Designing a minibinder for a Helicobacter DUF3240 protein

The target is a DUF3240 domain-containing protein from an unclassified Helicobacter, possibly one domain of a longer chain.

Target sequence: MVLLEIYADAQLKDGLVDRLLEDGFDDFYYIECHQYAATSLLLSEKEQVSGRKEYGIFKIFAPEATARTLAQKIYTHFGTEGLKIFIHLSISPITPSCAP

Starting binder, 79 residues: HLSPAEFEALRQNFLRKAEFIKARMRHRGLFEGAAQIQRLIDQGRQARGAAELRRVIRDTQAVTKTTLKGHRLREAANQ

Structure prediction before any mutation:
Amino acid sequence: MVLLEIYADAQLKDGLVDRLLEDGFDDFYYIECHQYAATSLLLSEKEQVSGRKEYGIFKIFAPEATARTLAQKIYTHFGTEGLKIFIHLSISPITPSCAP
Amino acid sequence: HLSPAEFEALRQNFLRKAEFIKARMRHRGLFEGAAQIQRLIDQGRQARGAAELRRVIRDTQAVTKTTLKGHRLREAANQ
Repeated sequence: MVLLEIYADAQLKDGLVDRLLEDGFDDFYYIECHQYAATSLLLSEKEQVSGRKEYGIFKIFAPEATARTLAQKIYTHFGTEGLKIFIHLSISPITPSCAP
Repeated sequence: HLSPAEFEALRQNFLRKAEFIKARMRHRGLFEGAAQIQRLIDQGRQARGAAELRRVIRDTQAVTKTTLKGHRLREAANQ
């Protein structure tokens, strides 16, 4: 089990939700955030006014092979602009005690 | 084979997820897909055994994939 994190420009949120649901991923978290740019990266939209860009992070817990396949599909469909994907391999979920 | 409690938990988990999918389709204007999901929600509420409920779950994913893939491909054609 790994954690797949998808940092995405806020404009990509709706498309990513749809793609997740299309591929059968209906259990994930979304966190709104801002990307702060270095001065050499003050670009597009309202970034030059505020010094930051609206972003969000998807958090998806999945088997490693599943997460890697999903990441590749997302990059293929959306490209790399406004999008960074990470897989955290060293996670240990704390499960409630249950019968074997 | 599921205990009665496990079966009811599976049903409730399905219903919650299907309602979310339906709401998403309606947000996108995909009303035919949302209506199909509603019929599957109704079937899930009425399912009497795990085999029937699992069929409803499979059918729901199939409708979801077809509906959202079609929407994605139509949007790509309009770019």

The target's site includes helical residues Asp14, Gly15, Val17, Asp18, Arg19, Leu21, Glu22 and His77, and loop residues Asp26, Asp27 and Phe28. The binder faces it with helices 1 and 3. All structures and binding outcomes here come from computer prediction, not measurement. Every edit is to the binder, and each design is made from and compared with the baseline, the best design so far.

1. In helix 1, Phe20 rests on the target's Leu21, while Arg24 forms salt bridges with the target's Asp14 and Asp18, hydrogen-bonds to Asp14's backbone and lies against Val17 and Leu21. Do Phe20Gly and Arg24Met make this a better binder? No, the prediction is for a far worse one, with no reliable placement on the target. Losing both a nonpolar ring and a charged partner for the aspartates probably explains it.

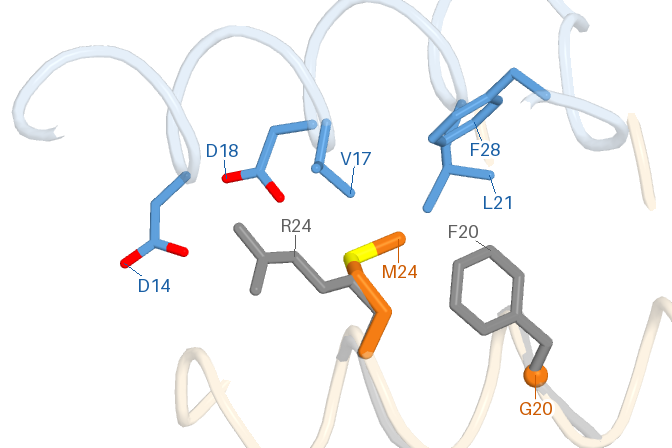
Arg24Met and Phe20Gly overlaid on the baseline pose near target Asp14, Asp18 and Leu21, with old side chains gray, new ones orange and target residues blue. Dashes in these pictures mark polar contacts in a single prediction; the discussion ignores those that don't recur across predictions.

2. Arg24Leu replaces the same arginine, and Thr64Asn replaces a helix 3 contact with the target's Leu21. Do they weaken the interaction? Yes, the predicted interaction is much weaker, and its geometry is uncertain. Leucine offers the aspartates no hydrogen bond, and asparagine may suit Leu21 less well than threonine with its methyl group.

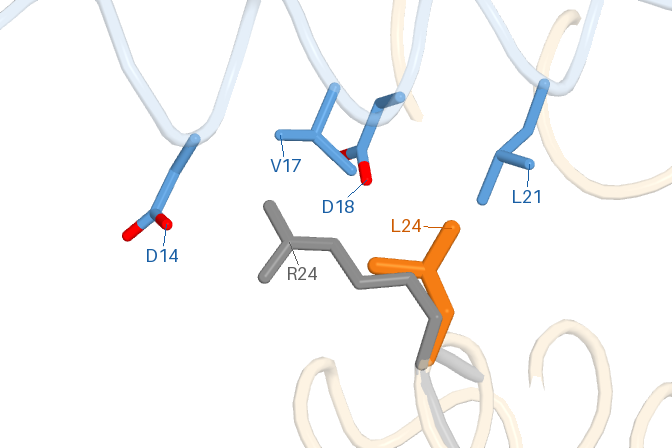
Arg24Leu overlaid on the baseline pose beside target Asp14, Val17, Asp18 and Leu21.

3. In helix 3, Lys65 grazes the target's Glu22, and Leu68 sits against the target's Asp18, Leu21 and Glu22. If the binder carried Lys65Arg and Leu68Asn, would binding get stronger? No, it is predicted to weaken sharply, without a trustworthy arrangement. The first edit keeps its charge, so the lost leucine packing is the likelier cause.

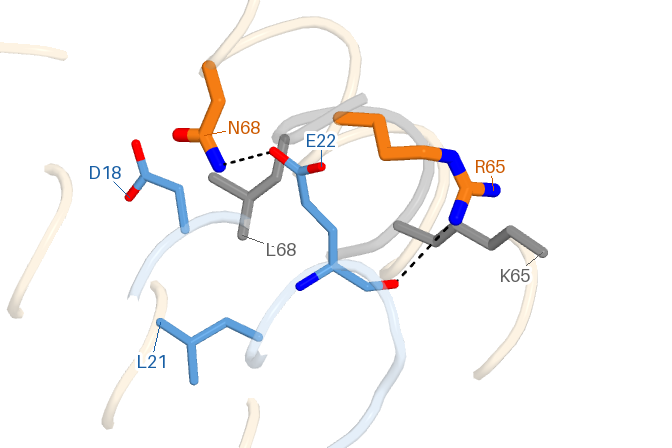
Leu68Asn and Lys65Arg with target Asp18, Leu21 and Glu22.

4. Ile21Thr changes a helix 1 residue that brushes the target's Leu21, and Leu68Gln changes the leucine touching it from helix 3. Would you keep this design or drop it? Drop it; predicted binding suffers badly, and the binder finds no definite position. Both edits bring polar groups to a nonpolar contact, which may be the trouble.

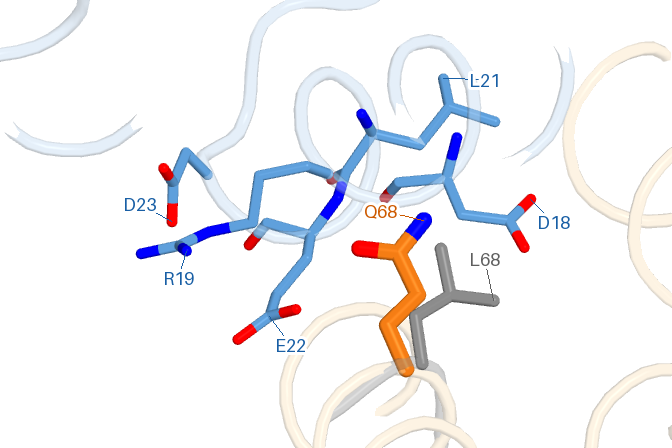
Leu68Gln overlaid on the baseline pose near target Asp18, Leu21 and Glu22.

5. Lys17, in helix 1, forms a salt bridge with the target's Asp26, and Lys65 lightly touches the target's Glu22. Do Lys17Arg and Lys65Glu reduce affinity? Yes, predicted affinity falls steeply, leaving the complex poorly defined. Glu65 could repel Glu22, although the bulkier arginine may also fit the loop badly.

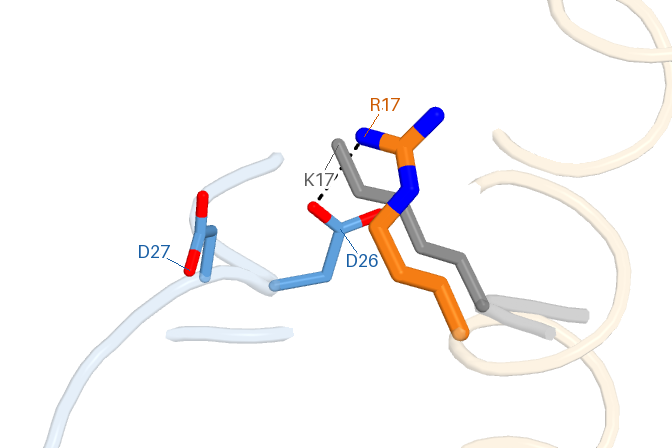
Lys17Arg beside target Asp26 and Asp27.

6. Arg54 and His71, both in helix 3, have no consistent contact with the target. Would Arg54Phe and His71Phe disrupt binding? No, they enhance predicted binding, and both enter the baseline. Phe71 just reaches the target's Asp18, while Phe54 makes no lasting contact. So small a change in contacts does not explain the gain, and neither edit can be credited alone.

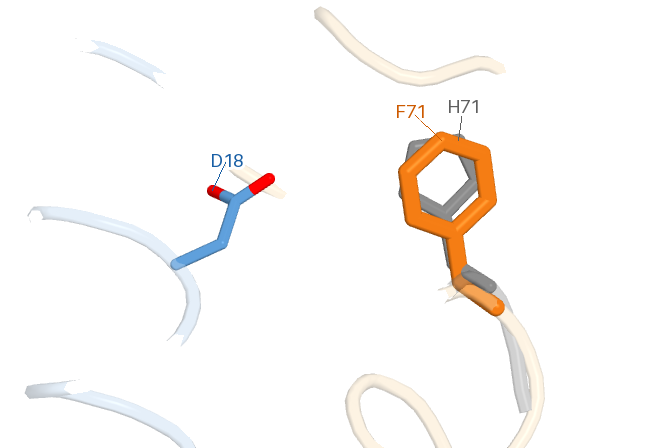
His71Phe beside target Asp18.

7. Lys17 now touches the target's Asp27 as well as pairing with Asp26, and Arg28, in helix 1, forms a salt bridge with the target's Asp18. Do Lys17Asn and Arg28Gln make a better binder? No, a much worse one is predicted, with no dependable pose. Neutral amides cannot form salt bridges, so two attractions to this acidic surface are presumably lost.

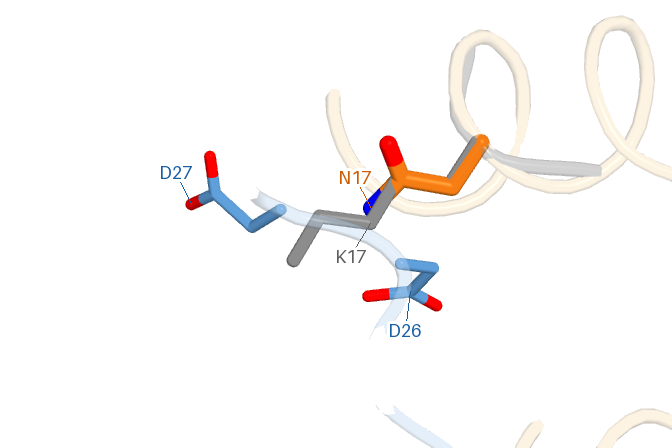
Lys17Asn overlaid on the baseline pose near target Asp26 and Asp27.

8. Arg24 still bridges the target's Asp14 and Asp18 and lies against Val17 and Leu21, while Glu32, in helix 2, has no regular target contact. Do Arg24His and Glu32Asp weaken the interaction? No, the predicted interaction tightens, and both edits join the baseline. His24 keeps the Val17 and Leu21 packing and hydrogen-bonds to Asp18; Asp32 stays out of the interface. The target's Asp14 gains a hydrogen bond from the binder's His27 and a salt bridge from its Arg28. The binder's Phe20 reaches the target's Phe28, though its Gln61 loses a hydrogen bond to the target's Glu22 backbone. The compact histidine may let its neighbours take over Asp14, but its effect is not separated from that of Asp32.

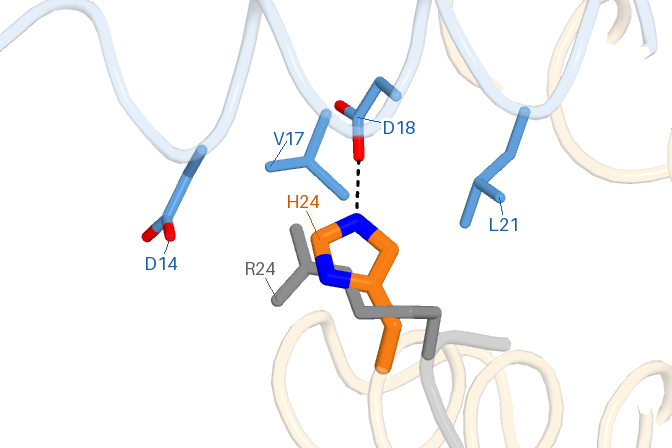
Arg24His among target Asp14, Val17, Asp18 and Leu21.

9. His24 touches the target's Val17, Leu21 and Asp18, and Arg28 now bridges both Asp14 and Asp18. With His24Met and Arg28Met, would binding get stronger? No, it is expected to weaken greatly, and no clear binding position emerges. Methionines can pack, but they probably leave the aspartates short of polar partners.

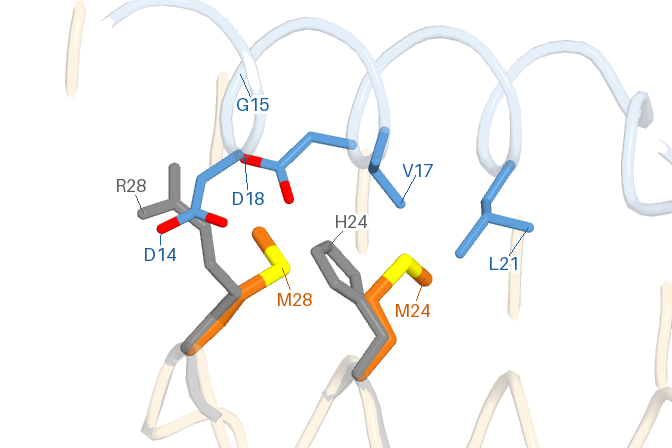
His24Met and Arg28Met overlaid on the baseline pose near target Asp14, Val17, Asp18 and Leu21.

10. Arg28Glu changes the partner of the target's Asp14 and Asp18, and Leu68Phe changes the residue lying on its Asp18, Leu21 and Glu22. Would you keep this design or drop it? Drop it; computed binding suffers heavily, and the placement is unreliable. Glutamate likely repels the aspartates, which could mask any effect of the larger ring at 68.

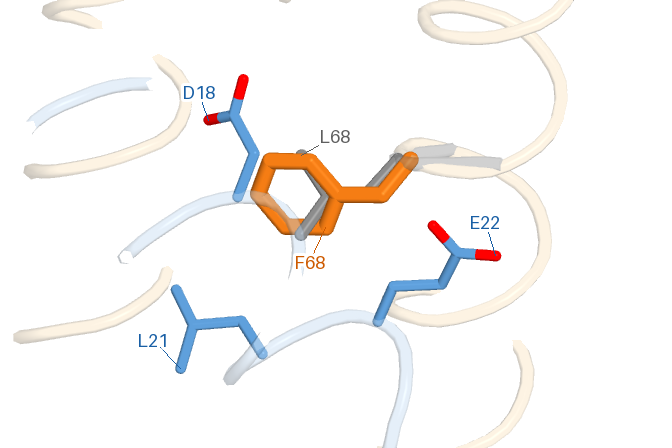
Leu68Phe overlaid on the baseline pose beside target Asp18, Leu21 and Glu22.

11. One helical turn beyond Leu68, Arg72 forms a salt bridge with the target's Glu22 and touches its His77 and like-charged Arg19. Do Leu68Gln and Arg72Gln reduce affinity? Yes, modelled affinity drops a long way. Gln68 keeps Leu21 and Glu22 but loses Asp18, and Gln72 makes only a hydrogen bond to Glu22. The binder's Phe20 and Ile21 also come off the target's Leu21. Relieving the like-charge contact apparently cannot repay the lost packing and salt bridge.

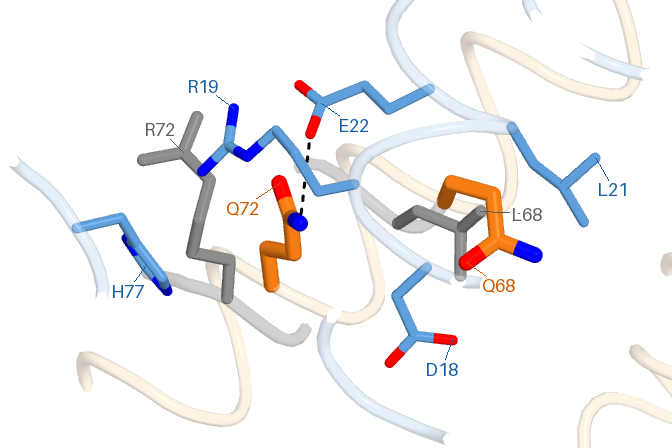
Arg72Gln and Leu68Gln with target Asp18, Arg19, Leu21, Glu22 and His77.

12. His27, in helix 1, hydrogen-bonds to the target's Asp14, and Leu68 covers the target's Asp18, Leu21 and Glu22. Would His27Tyr and Leu68Ala disrupt binding? Yes, severe disruption is predicted, with no settled pose. Alanine probably leaves a gap, and tyrosine may be too long to reproduce the hydrogen bond.

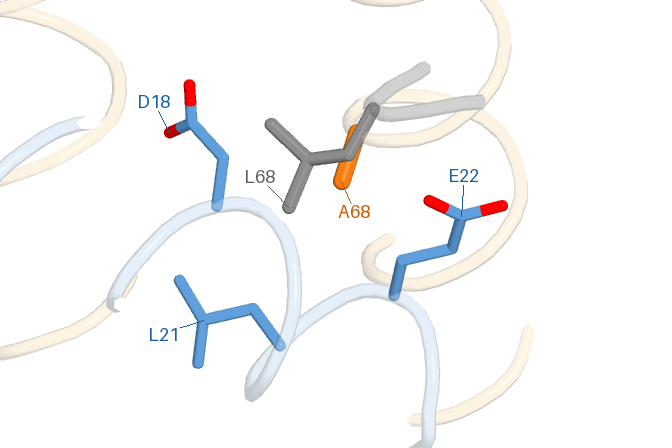
Leu68Ala facing target Asp18, Leu21 and Glu22.

13. Lys17Tyr replaces the lysine against the target's Asp26 and Asp27, and Leu68Ile reshapes the side chain on its Asp18, Leu21 and Glu22. Do they make a better binder? No, a far worse one in the prediction. Ile68 keeps all three contacts, and Tyr17 touches the target's Leu21 and Asp26 and hydrogen-bonds to its Phe25 backbone. The binder's Phe20 gains the target's Val17, while its Phe71 leaves Asp18. The missing Asp26 salt bridge is a plausible cause, though isoleucine's different branching may matter too.

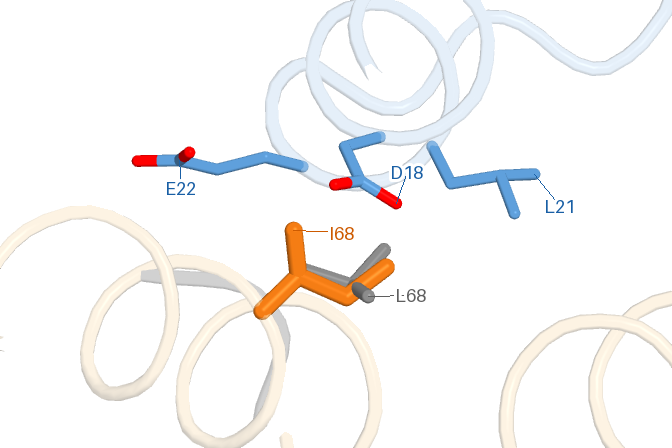
Leu68Ile against target Asp18, Leu21 and Glu22.

14. Arg28 pairs with the target's Asp14 and Asp18, and Lys69, in helix 3, leans on the target's Glu22. Do Arg28His and Lys69Thr weaken the interaction? Yes, greatly, according to the prediction, which cannot place the binder with confidence. Histidine is shorter and mostly neutral, so it probably cannot bridge both aspartates, and threonine removes another positive charge.

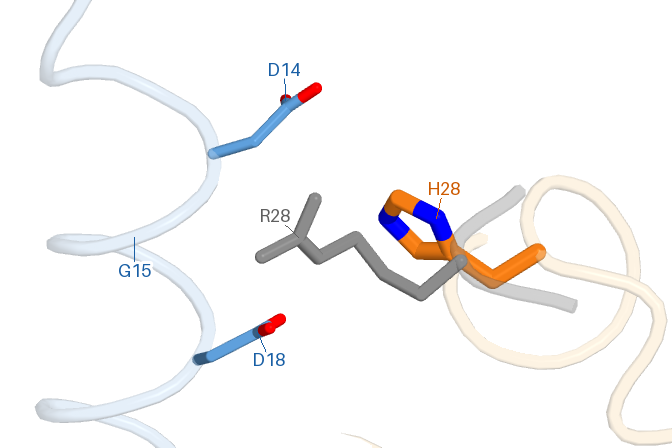
Arg28His near target Asp14, Gly15 and Asp18.

15. Leu68 touches the target's Asp18, Leu21 and Glu22, and Arg72 reaches its Arg19, Glu22 and His77. If the binder carried Leu68Val and Arg72Tyr, would binding get stronger? No, predicted binding is far weaker. Val68 no longer reaches Leu21. Tyr72 hydrogen-bonds to Asp18 and touches Arg19, but the Glu22 salt bridge is gone. The binder's Phe71 loses Asp18, while its Lys17 gains a salt bridge with the target's Asp27. The helix 3 losses seem to outweigh the new bonds.

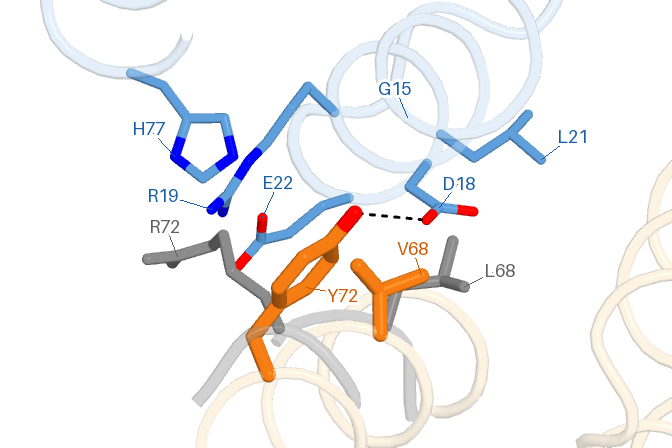
Arg72Tyr and Leu68Val with target Asp18, Arg19, Leu21, Glu22 and His77.

16. Arg28Val and Leu68Ala change two residues that share the target's Asp18, one also reaching Asp14 and the other Leu21 and Glu22. Would you keep this design or drop it? Drop it; expected binding suffers greatly, and the pose is in doubt. Shortening both side chains likely loosens both helices from the target.

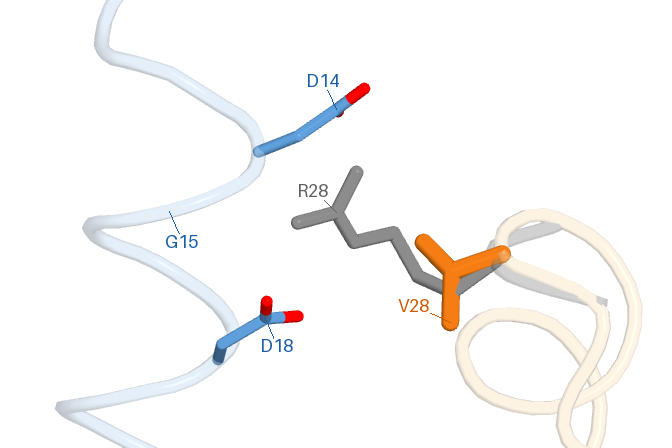
Arg28Val overlaid on the baseline pose near target Asp14, Gly15 and Asp18.

17. Phe71 rests on the target's Asp18, which Arg28 bridges along with Asp14. Do Arg28Ile and Phe71Ile reduce affinity? Yes, computed affinity is much lower, with no convincing arrangement of the chains. The lost arginine charge is the main suspect, though removing the ring at 71 may contribute.

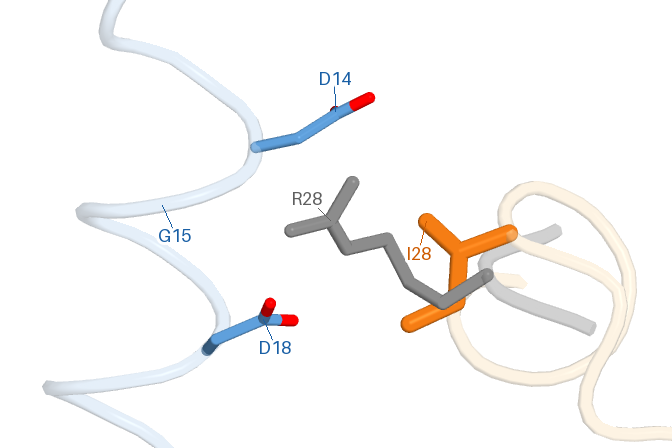
Arg28Ile near target Asp14, Gly15 and Asp18.

18. His27 and Arg28 both bond to the target's Asp14, and Arg28 also to its Asp18. Would His27Lys and Arg28Ser disrupt binding? Yes, predicted binding is badly disrupted, and the binder's position is unresolved. In effect the positive charge moves one residue along the helix, suggesting that its placement matters as well as its presence.

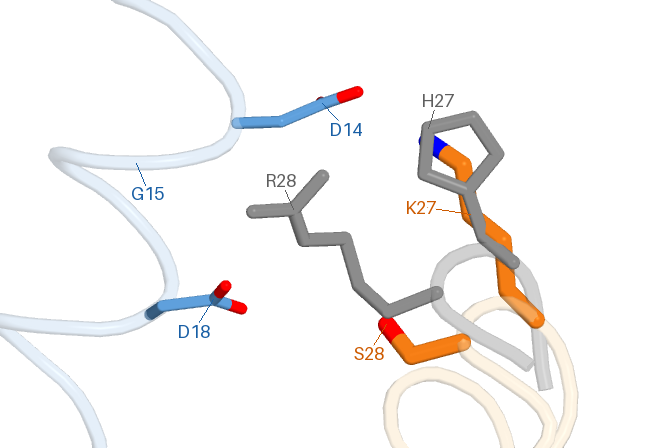
Arg28Ser and His27Lys near target Asp14, Gly15 and Asp18.

The best design overall is design 8, carrying Arg24His, Glu32Asp, Arg54Phe and His71Phe. It is predicted to bind far better than the starting binder, with a confidently modelled interface.

Final sequence: HLSPAEFEALRQNFLRKAEFIKAHMRHRGLFDGAAQIQRLIDQGRQARGAAELFRVIRDTQAVTKTTLKGFRLREAANQ

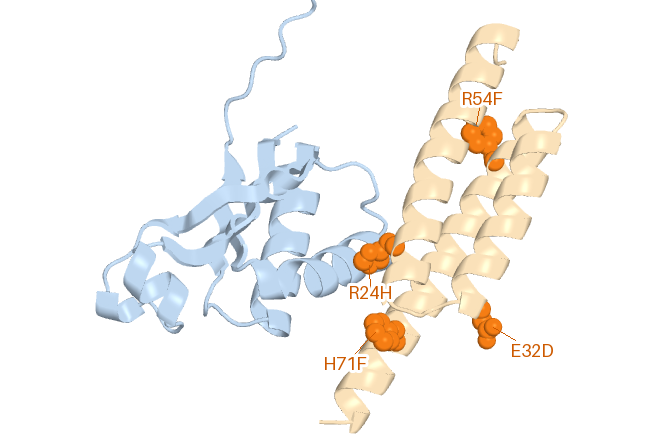
The final complex, with the target pale blue, the binder pale orange and side chains that differ from the start as orange spheres.

For this target, the predictions favor a nonpolar patch flanked by well-placed positive charges. The binder's Phe20, Ile21, Thr64 and Leu68 gather on the target's Leu21. Around them, the binder's Arg28 bridges the target's Asp14 and Asp18, Lys17 pairs with Asp26, and Arg72 pairs with Glu22, which Lys69 also touches. Binder position 24 appears to suit a side chain that can both pack and hydrogen-bond, with histidine in the best design. The binder's His27 supplies a further bond to the target's Asp14, and its Phe71 rests on Asp18.

The predictions argue against removing those salt bridges, placing acids opposite the target's acids, using a purely nonpolar residue at 24, or making position 68 smaller or polar. Every design that replaces Arg28 or Leu68 fares far worse in the modelling, but edits always come in pairs, so each position's importance remains an inference.